# Fitting a nanobody to a helical site on a Leptonema lipoprotein

How can a binder cover a largely nonpolar patch of helices while also satisfying the charged side chains and backbone groups around it? That is the problem posed by this site on a putative lipoprotein from Leptonema. Every structure and binding effect described here comes from computation, not from experiment.

Target sequence, possibly one domain of the protein: MARILVLAILTLLFTACHDPVEQKCLKICDKVVQCAASDQGAELQTRVRISCMDGCTIHQADILECYNENMECETLGKCMFNAIMSQY

Starting nanobody: QVQLVESGGGLVQAGGSLKVSCAASGRIFVLHAMAWFRQAPGKEREFVSGITVSGSTKYADSVKGRFTISRDNTKNTVSLQMDSLKPEDTAVYYCAAEFSFTVDGDFEKPAQYWGQGTQVTVSS

Computed backbone of the complex, before any changes:
């Protein structure tokens, strides 16, 4: 009973692709795509989104220290740049 | 949208120097790896130099020690200083940009944005 329930919960987390970190990064990266690639076709926008998601999930804590949903694109860029550079 | 405009091309004698520049218009320039490619008549486009988001640089072996890439995130520009120019450096030089949310650029992937190119001609 408990082992099956724990396995089902773990499976849902992996298959749902909607844990709290990913949900915040999805919203952040939608805005990044709007800022960097809004005039581009779906293929380019998808490449930008994938690159953003890879970095956002690694650097989420640092991004969230400066991120807000109303940021202008340049401010968002500085926020995310500083989050990346915090490891160096 | 990101638009790239190259400038500074021209005619120079062998052994001379030239600086080409690329002005980027658009958003989130700091999150783009930047590169220079060139294409000589009858040849395939080739990588010349790249600079990552973190400022790390890469050079093709044929230009190492002669060319220097730099970026200015305040002016949204990337530049290529070309010294000790040779006739085989004659080409159209293209600025390219790739969005990268990591500090490690990958210049093997096709670039997302390209400029129109600037002609560099090195006479013997």
């Amino acid at each position: 009973m408990a082992r099956i329930l724990v396995l089902a919960i773990l499976t849902l987390l992996f298959t749902a692709c909607h844990d709290p970190v990913e949900q915040k990064c999805l919203k952040i990266c939608d805005k990044v795509v709007q800022c960097a690639a809004s005039d581009q076709g779906a293929e380019l926008q998808t490449r930008v989104r994938i690159s953003c998601m890879d970095g956002c999930t690694i650097h989420q804590a640092d991004i969230l220290e400066c991120y807000n949903e109303n940021m202008e694109c340049e401010t968002l860029g500085k926020c995310m740049f500083n989050a990346i550079m915090s490891q160096y | 949208q990101v638009q790239l405009v190259e400038s500074g091309g021209g005619l120079v004698q062998a052994g001379g120097s030239l600086k080409v520049s690329c002005a980027a218009s658009g958003r989130i320039f700091v999150l783009h790896a930047m590169a220079w490619f060139r294409q000589a008549p009858g040849k395939e486009r080739e990588f010349v130099s790249g600079i990552t988001v973190s400022g790390s640089t890469k050079y093709a072996d044929s230009v190492k020690g002669r060319f220097t890439i730099s970026r200015d995130n305040t002016k949204n520009t990337v530049s290529l200083q070309m010294d000790s120019l040779k006739p085989e450096d004659t080409a159209v030089y293209y600025c390219a940009a790739e969005f990268s949310f990591t500090v490690d650029g990958d210049f093997e992937k096709p670039a997302q944005y390209w400029g129109q190119g600037t002609q560099v001609t090195v006479s013997s």

Numbering is sequential along each chain, without an antibody scheme. In the starting model, the binder's CDR1 loop lies against target Cys35, Ala36, Met80 and Phe81, CDR2 touches Phe81, and CDR3 spans the target from Leu44 and Arg47 to Tyr88. Each mutant is made from, and compared with, the best design so far, called the incumbent.

Mutant 1. Ser100→Val + Phe101→Pro is expected to weaken the complex. In the incumbent, Ser100 only grazes target Ser51, but Phe101 rests against target Cys52, Gly55, Cys56, Ile63, Met80 and Ile84. The mutant cannot be placed reliably. Proline removes a broad ring and restricts the backbone, a plausible cause, although the valine may contribute.

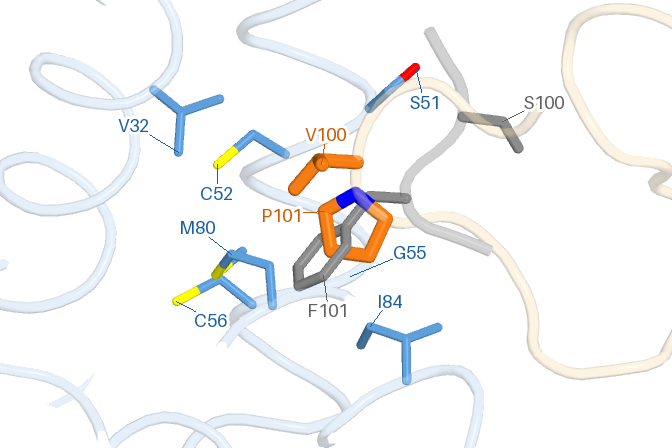
Ser100→Val + Phe101→Pro near target Ser51, Cys52 and Met80, with old side chains gray, new ones orange and target residues blue. Dashes in these pictures mark polar contacts in a single prediction; only those that persist from model to model count as bonds in the text.

Mutant 2. Put simply, Ile28→Thr + Pro110→Tyr is predicted to make the binder stick less tightly. Ile28 covers target Cys35 and Ala36, while the Pro110 backbone hydrogen-bonds to target Arg47. No dependable pose emerges after the change. Threonine offers less nonpolar surface, and losing proline may loosen the backbone that meets the arginine.

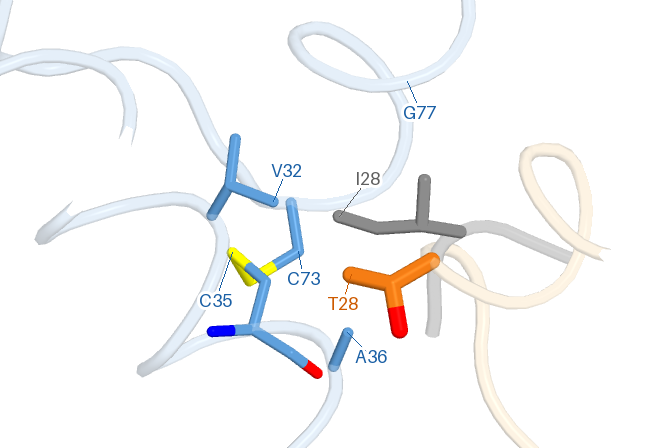
Ile28→Thr, overlaid on the earlier design's pose, near target Cys35 and Ala36.

Mutant 3. For Ile28→Phe + Glu98→Gly, predicted binding deteriorates. The pair enlarges the side chain beside target Cys35 and Ala36 and deletes the carboxylate that forms a salt bridge with target Arg47. With the new pose uncertain, lost charge pairing is a reasonable but unproven explanation.

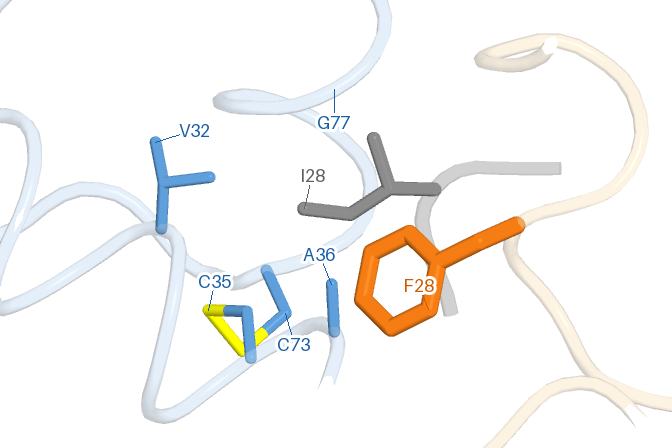
Ile28→Phe beside target Cys35, Ala36 and Cys73.

Mutant 4. The prediction for Ala111→Leu + Gln112→Ala is strongly affinity-enhancing. Ala111 has no stable contact, whereas Leu111 brushes target Arg47. Position 112 stays against target Leu44, and binder Ser54 gains contact with target Tyr88. A methyl group may suit that leucine better than a polar amide does, but these modest changes hardly explain so large a gain. Both substitutions enter the incumbent.

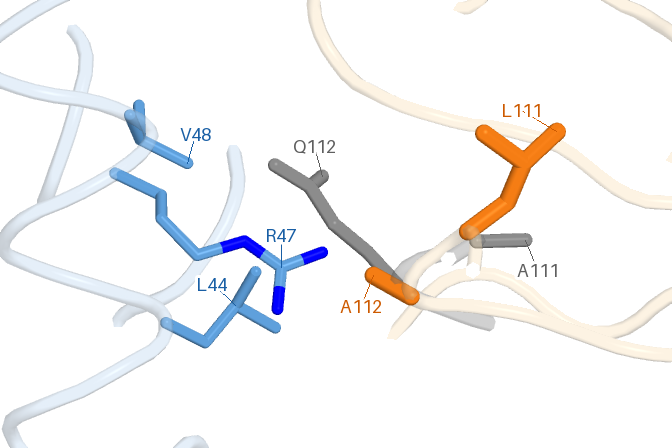
Ala111→Leu + Gln112→Ala beside target Leu44, Arg47 and Val48.

Mutant 5. The computed affinity of Ile28→Val + Phe99→Leu comes out far behind the incumbent's. Phe99 sits among target Val32, Val48, Ser51 and Cys52; leucine keeps only Val48 and adds Ala36. Position 28 trades target Cys35 and Cys73 for Gly77 and a backbone hydrogen bond to Glu74. Binder Phe101 also changes partners, suggesting that the smaller side chains disturb the surrounding fit.

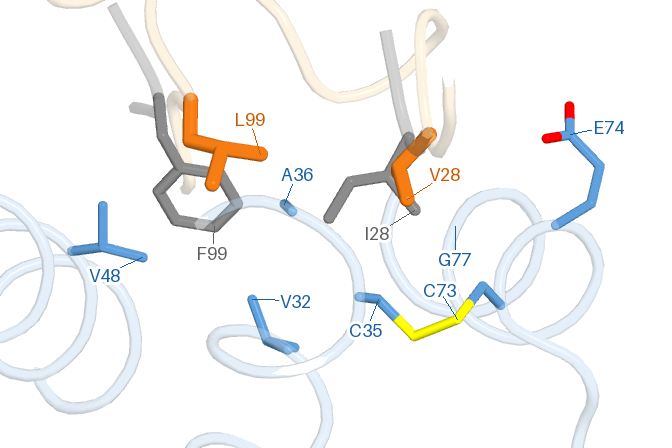
Ile28→Val + Phe99→Leu among target Ala36, Val48, Glu74 and Gly77.

Mutant 6. Leu31→Asn + Phe101→Leu is expected to weaken the complex greatly. Leu31 lies on target Gly77, Met80 and Phe81, and Phe101 combines its packing with a backbone hydrogen bond to target Ser51. The mutant has no convincing pose. An amide is probably costly to bury on that nonpolar surface, and shrinking residue 101 may add to the loss.

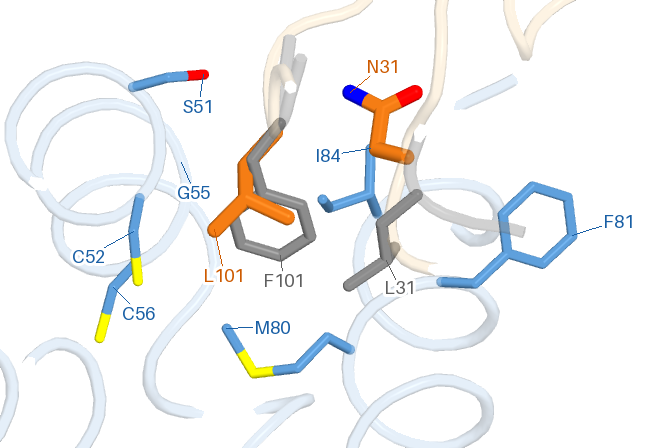
Leu31→Asn + Phe101→Leu near target Ser51, Met80 and Phe81.

Mutant 7. Put simply, Phe101→Met makes the modelled binder stick more tightly. Methionine retains the backbone bond to target Ser51 and the packing against Cys52, Gly55, Met80 and Ile84, while giving up Cys56 and Ile63. Its flexible thioether chain may settle between the helices more comfortably than a rigid ring, so touching more residues need not mean fitting better. Met101 is carried forward.

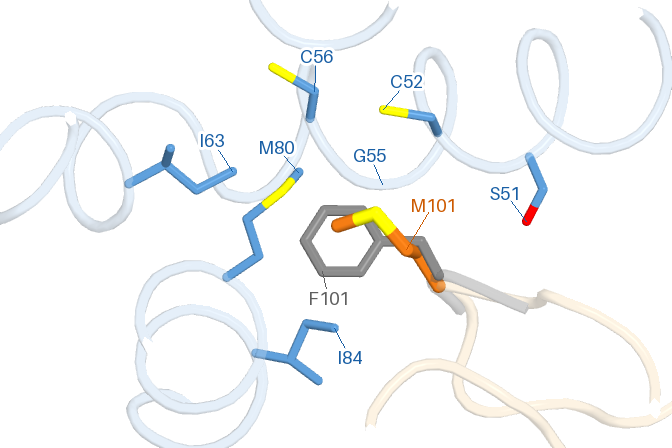
Phe101→Met among target Cys52, Gly55, Met80 and Ile84.

Mutant 8. For Ile28→Met + Met101→Ile, predicted binding persists about unchanged. Met28 reaches beyond target Cys35 to Val32, Ala36 and Leu76, whereas Ile101 keeps the backbone bond but loses target Met80. A gain may offset a loss, or both substitutions may be nearly neutral. The incumbent stays.

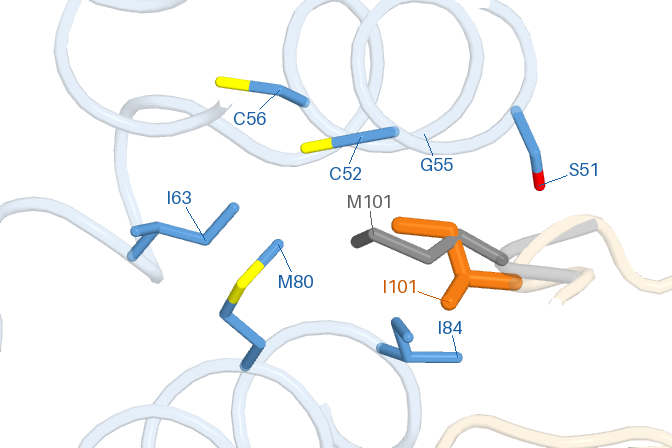
Met101→Ile near target Ser51, Cys52, Met80 and Ile84.

Mutant 9. Phe99→Thr is predicted to be strongly affinity-reducing. The ring that contacts target Val32, Val48, Ser51 and Cys52 gives way to a short polar side chain, and no reliable pose remains. This single substitution shows that position 99 matters in the model. Together with the Leu99 mutant, it suggests a need for a large nonpolar surface here.

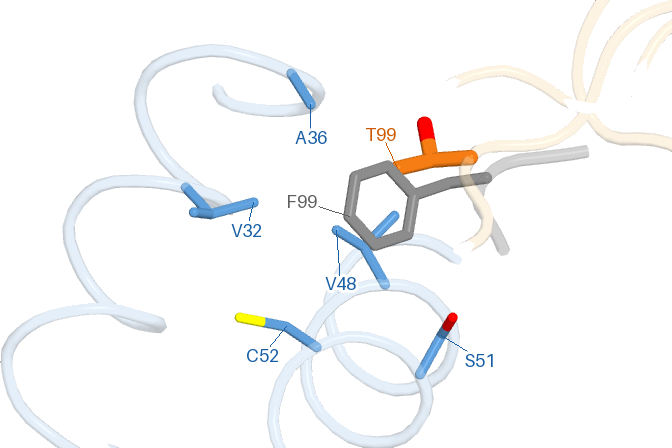
Phe99→Thr among target Val32, Val48, Ser51 and Cys52.

Mutant 10. The modelled affinity of Leu31→Tyr + Leu111→Arg comes out far behind. The binder shifts: residue 31 leaves target Met80 and Phe81 for Val32, Cys35 and Ala36, and hydrogen-bonds to the backbone of Cys73 and Gly77. Arg111 makes no stable contact, perhaps repelled by target Arg47. New interactions, including a salt bridge from binder Arg27 to target Asp39, apparently fail to repay the lost packing.

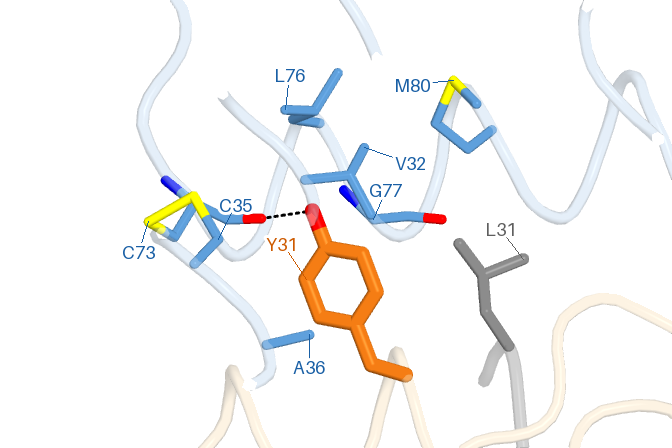
Leu31→Tyr near target Cys35, Cys73, Gly77 and Met80.

Mutant 11. Pro110→Tyr + Ala112→Lys is expected to weaken the complex markedly. Tyr110 loses the backbone bond to target Arg47. Lys112 still touches target Leu44 but brings a positive charge close to that same arginine. The pose shifts and the salt bridge from binder Glu98 disappears, so disruption around the arginine is a likely cause.

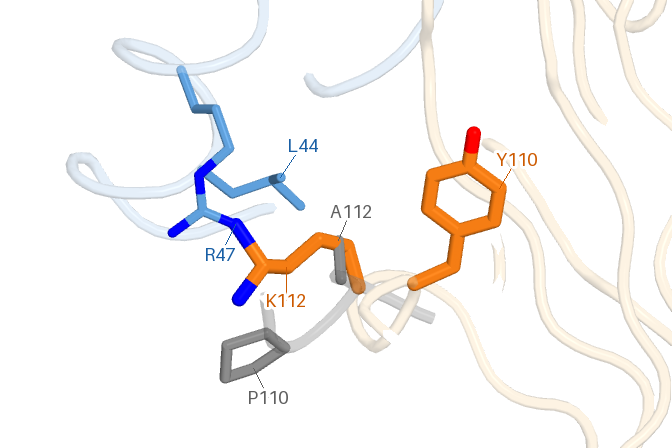
Pro110→Tyr + Ala112→Lys beside target Leu44 and Arg47.

Mutant 12. In plain terms, Leu31→Lys + Phe99→Asp is predicted to make the binder stick far less tightly. Charges replace the hydrocarbon that covers target Met80 and Phe81 at one position and Val32 and Val48 at the other. The model finds no trustworthy arrangement, consistent with the cost of stripping water from charges that lack partners.

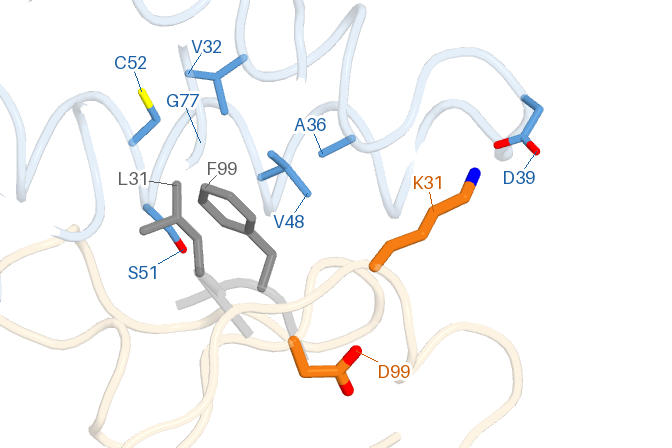
Leu31→Lys + Phe99→Asp near target Val32, Val48 and Gly77.

Mutant 13. For Leu31→Arg + Pro110→Asp, computed binding deteriorates sharply. The incumbent's leucine lies against target Met80 and Phe81, and its proline backbone binds target Arg47; the mutant's placement is unresolved. Aspartate might seem a natural partner for the target's arginine, but any attraction appears outweighed by the charge at position 31, the loss of proline's rigidity, or both.

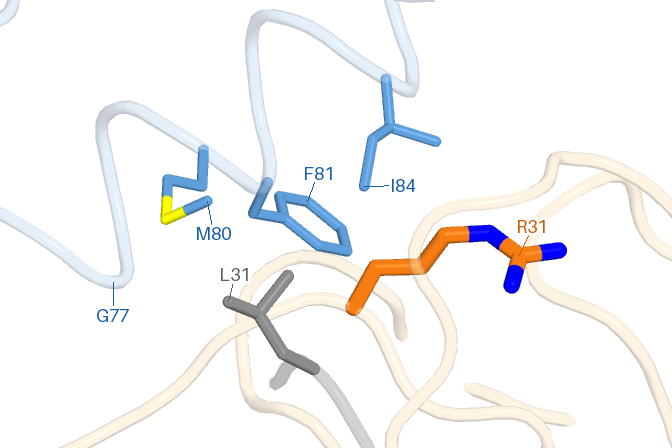
Leu31→Arg beside target Gly77, Met80 and Phe81.

Mutant 14. The prediction for Arg27→Phe + Ile28→Tyr is affinity-reducing. Tyr28 extends from target Cys35 to Ala36, Cys73 and Gly77 and hydrogen-bonds to the Cys73 backbone. However, Phe27 abandons the arginine's packing against target Cys35 and Cys73, and binder Val30 loses target Gly77. Arginine's long stem may supply a reach that the ring lacks.

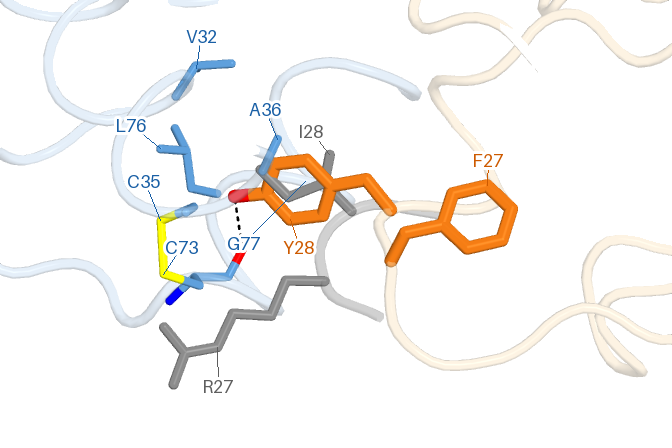
Arg27→Phe + Ile28→Tyr near target Cys35, Ala36 and Cys73.

Mutant 15. The predicted affinity of His32→Tyr + Met101→Phe falls far behind the incumbent's. His32 has no stable contact, while Tyr32 hydrogen-bonds to the backbone of target Ala36. Phe101 regains target Ile63 but reverses an earlier favorable substitution. That reversal probably accounts for part of the loss; the contacts do not explain its full size.

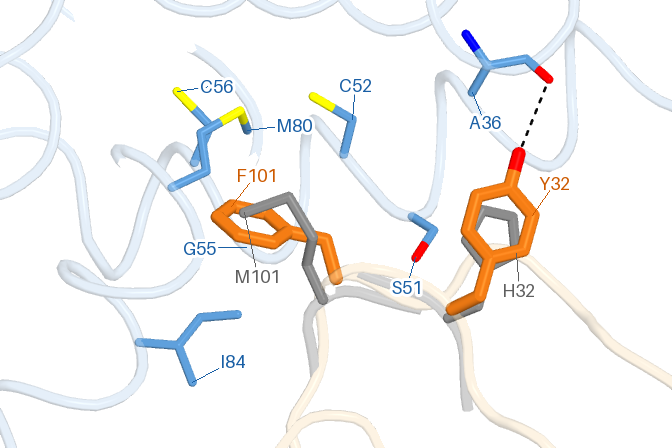
His32→Tyr + Met101→Phe near target Ala36, Ser51 and Met80.

Mutant 16. Ile28→Tyr + Val30→Leu is expected to strengthen the complex. Where isoleucine touches only target Cys35, tyrosine again adds Ala36, Cys73, Gly77 and the bond to the Cys73 backbone. Leu30 keeps target Phe81 but leaves Gly77, and binder Val53 gains target Ile84. Comparison with mutant 14 suggests that the value of Tyr28 depends on its neighbors, though neither mutant isolates it. Both substitutions join the incumbent.

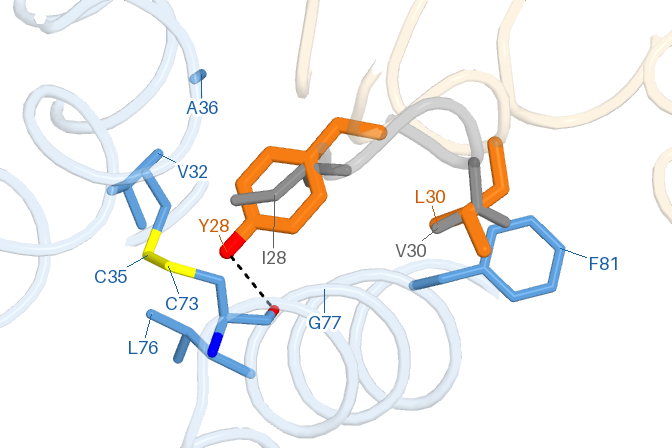
Ile28→Tyr + Val30→Leu beside target Cys35, Cys73, Gly77 and Phe81.

Mutant 17. Put simply, Glu98→Gln + Val103→Leu makes the modelled binder stick less tightly. The salt bridge to target Arg47 becomes a hydrogen bond from a neutral amide, and residue 103 exchanges packing against target Tyr88 for a glancing contact with Ile84. Either change could explain the decline.

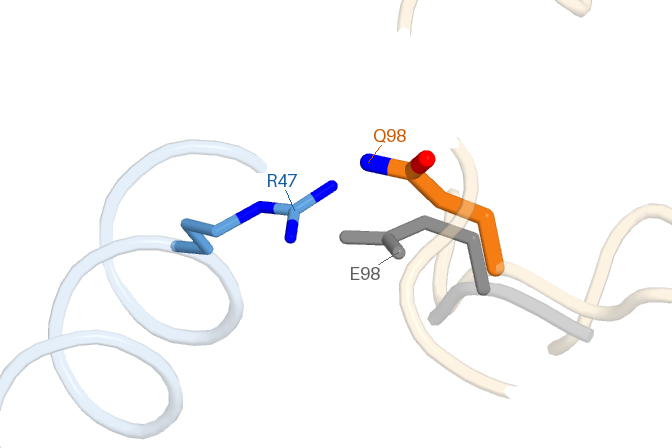
Glu98→Gln beside target Arg47.

Mutant 18. For Tyr28→Asn + Val103→Ile, predicted binding deteriorates severely. Asn28 only skims the target residues that tyrosine covers and loses the hydrogen bond to Cys73, while binder Arg27 also slips off that cysteine. Ile103 preserves the contact with target Tyr88, so the shorter side chain at position 28 is the likelier cause.

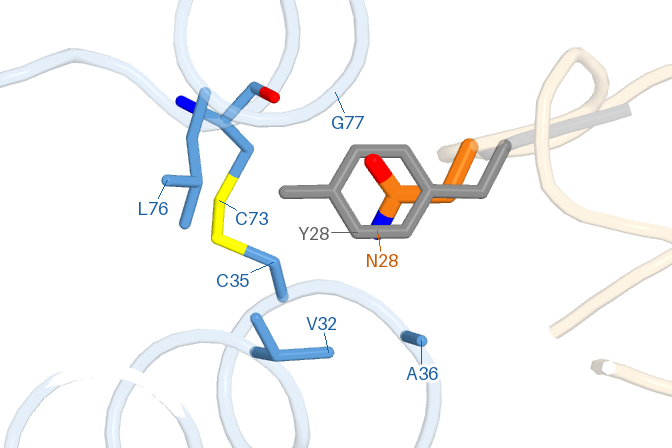
Tyr28→Asn near target Cys35, Ala36, Cys73 and Gly77.

The best design overall is mutant 16, which carries Ile28→Tyr + Val30→Leu + Phe101→Met + Ala111→Leu + Gln112→Ala. It is predicted to bind far better than the starting nanobody, and its interface is modelled with confidence.

Final sequence: QVQLVESGGGLVQAGGSLKVSCAASGRYFLLHAMAWFRQAPGKEREFVSGITVSGSTKYADSVKGRFTISRDNTKNTVSLQMDSLKPEDTAVYYCAAEFSMTVDGDFEKPLAYWGQGTQVTVSS

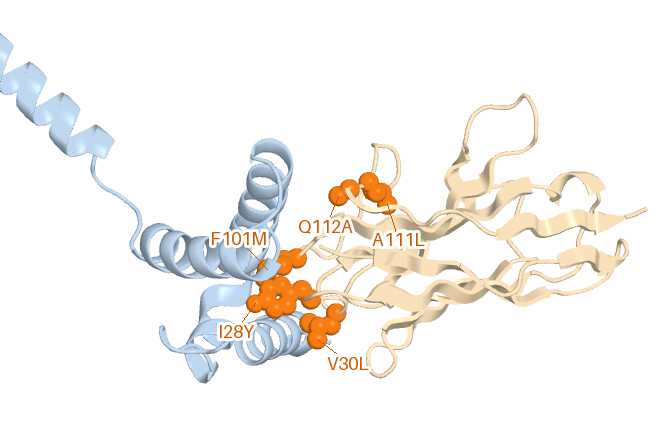
The whole final complex, with the target pale blue, the binder pale orange and side chains that differ from the start as orange spheres.

What does this target want from a binder? The predictions favor a well-fitted nonpolar core: an aromatic Phe99 against target Val32 and Val48, a flexible Met101 between target Cys52 and Met80, and an aliphatic Leu31 on target Met80 and Phe81. Beside this core, they favor Tyr28, long enough to hydrogen-bond to the backbone of target Cys73, paired with Leu30. The best design also keeps Arg27 against the target's cysteines and Val103 against target Tyr88.

Around target Arg47, the favored arrangement is a negative charge at binder position 98, a backbone hydrogen bond from Pro110, and the uncharged pair Leu111 and Ala112. Most substitutions come in pairs, so the evidence is most direct for positions 99 and 101. With that caution, the predictions argue against polar or charged side chains at binder positions 31 and 99, a smaller residue at 99, proline at 101, short polar residues at 28, and positive charge near target Arg47.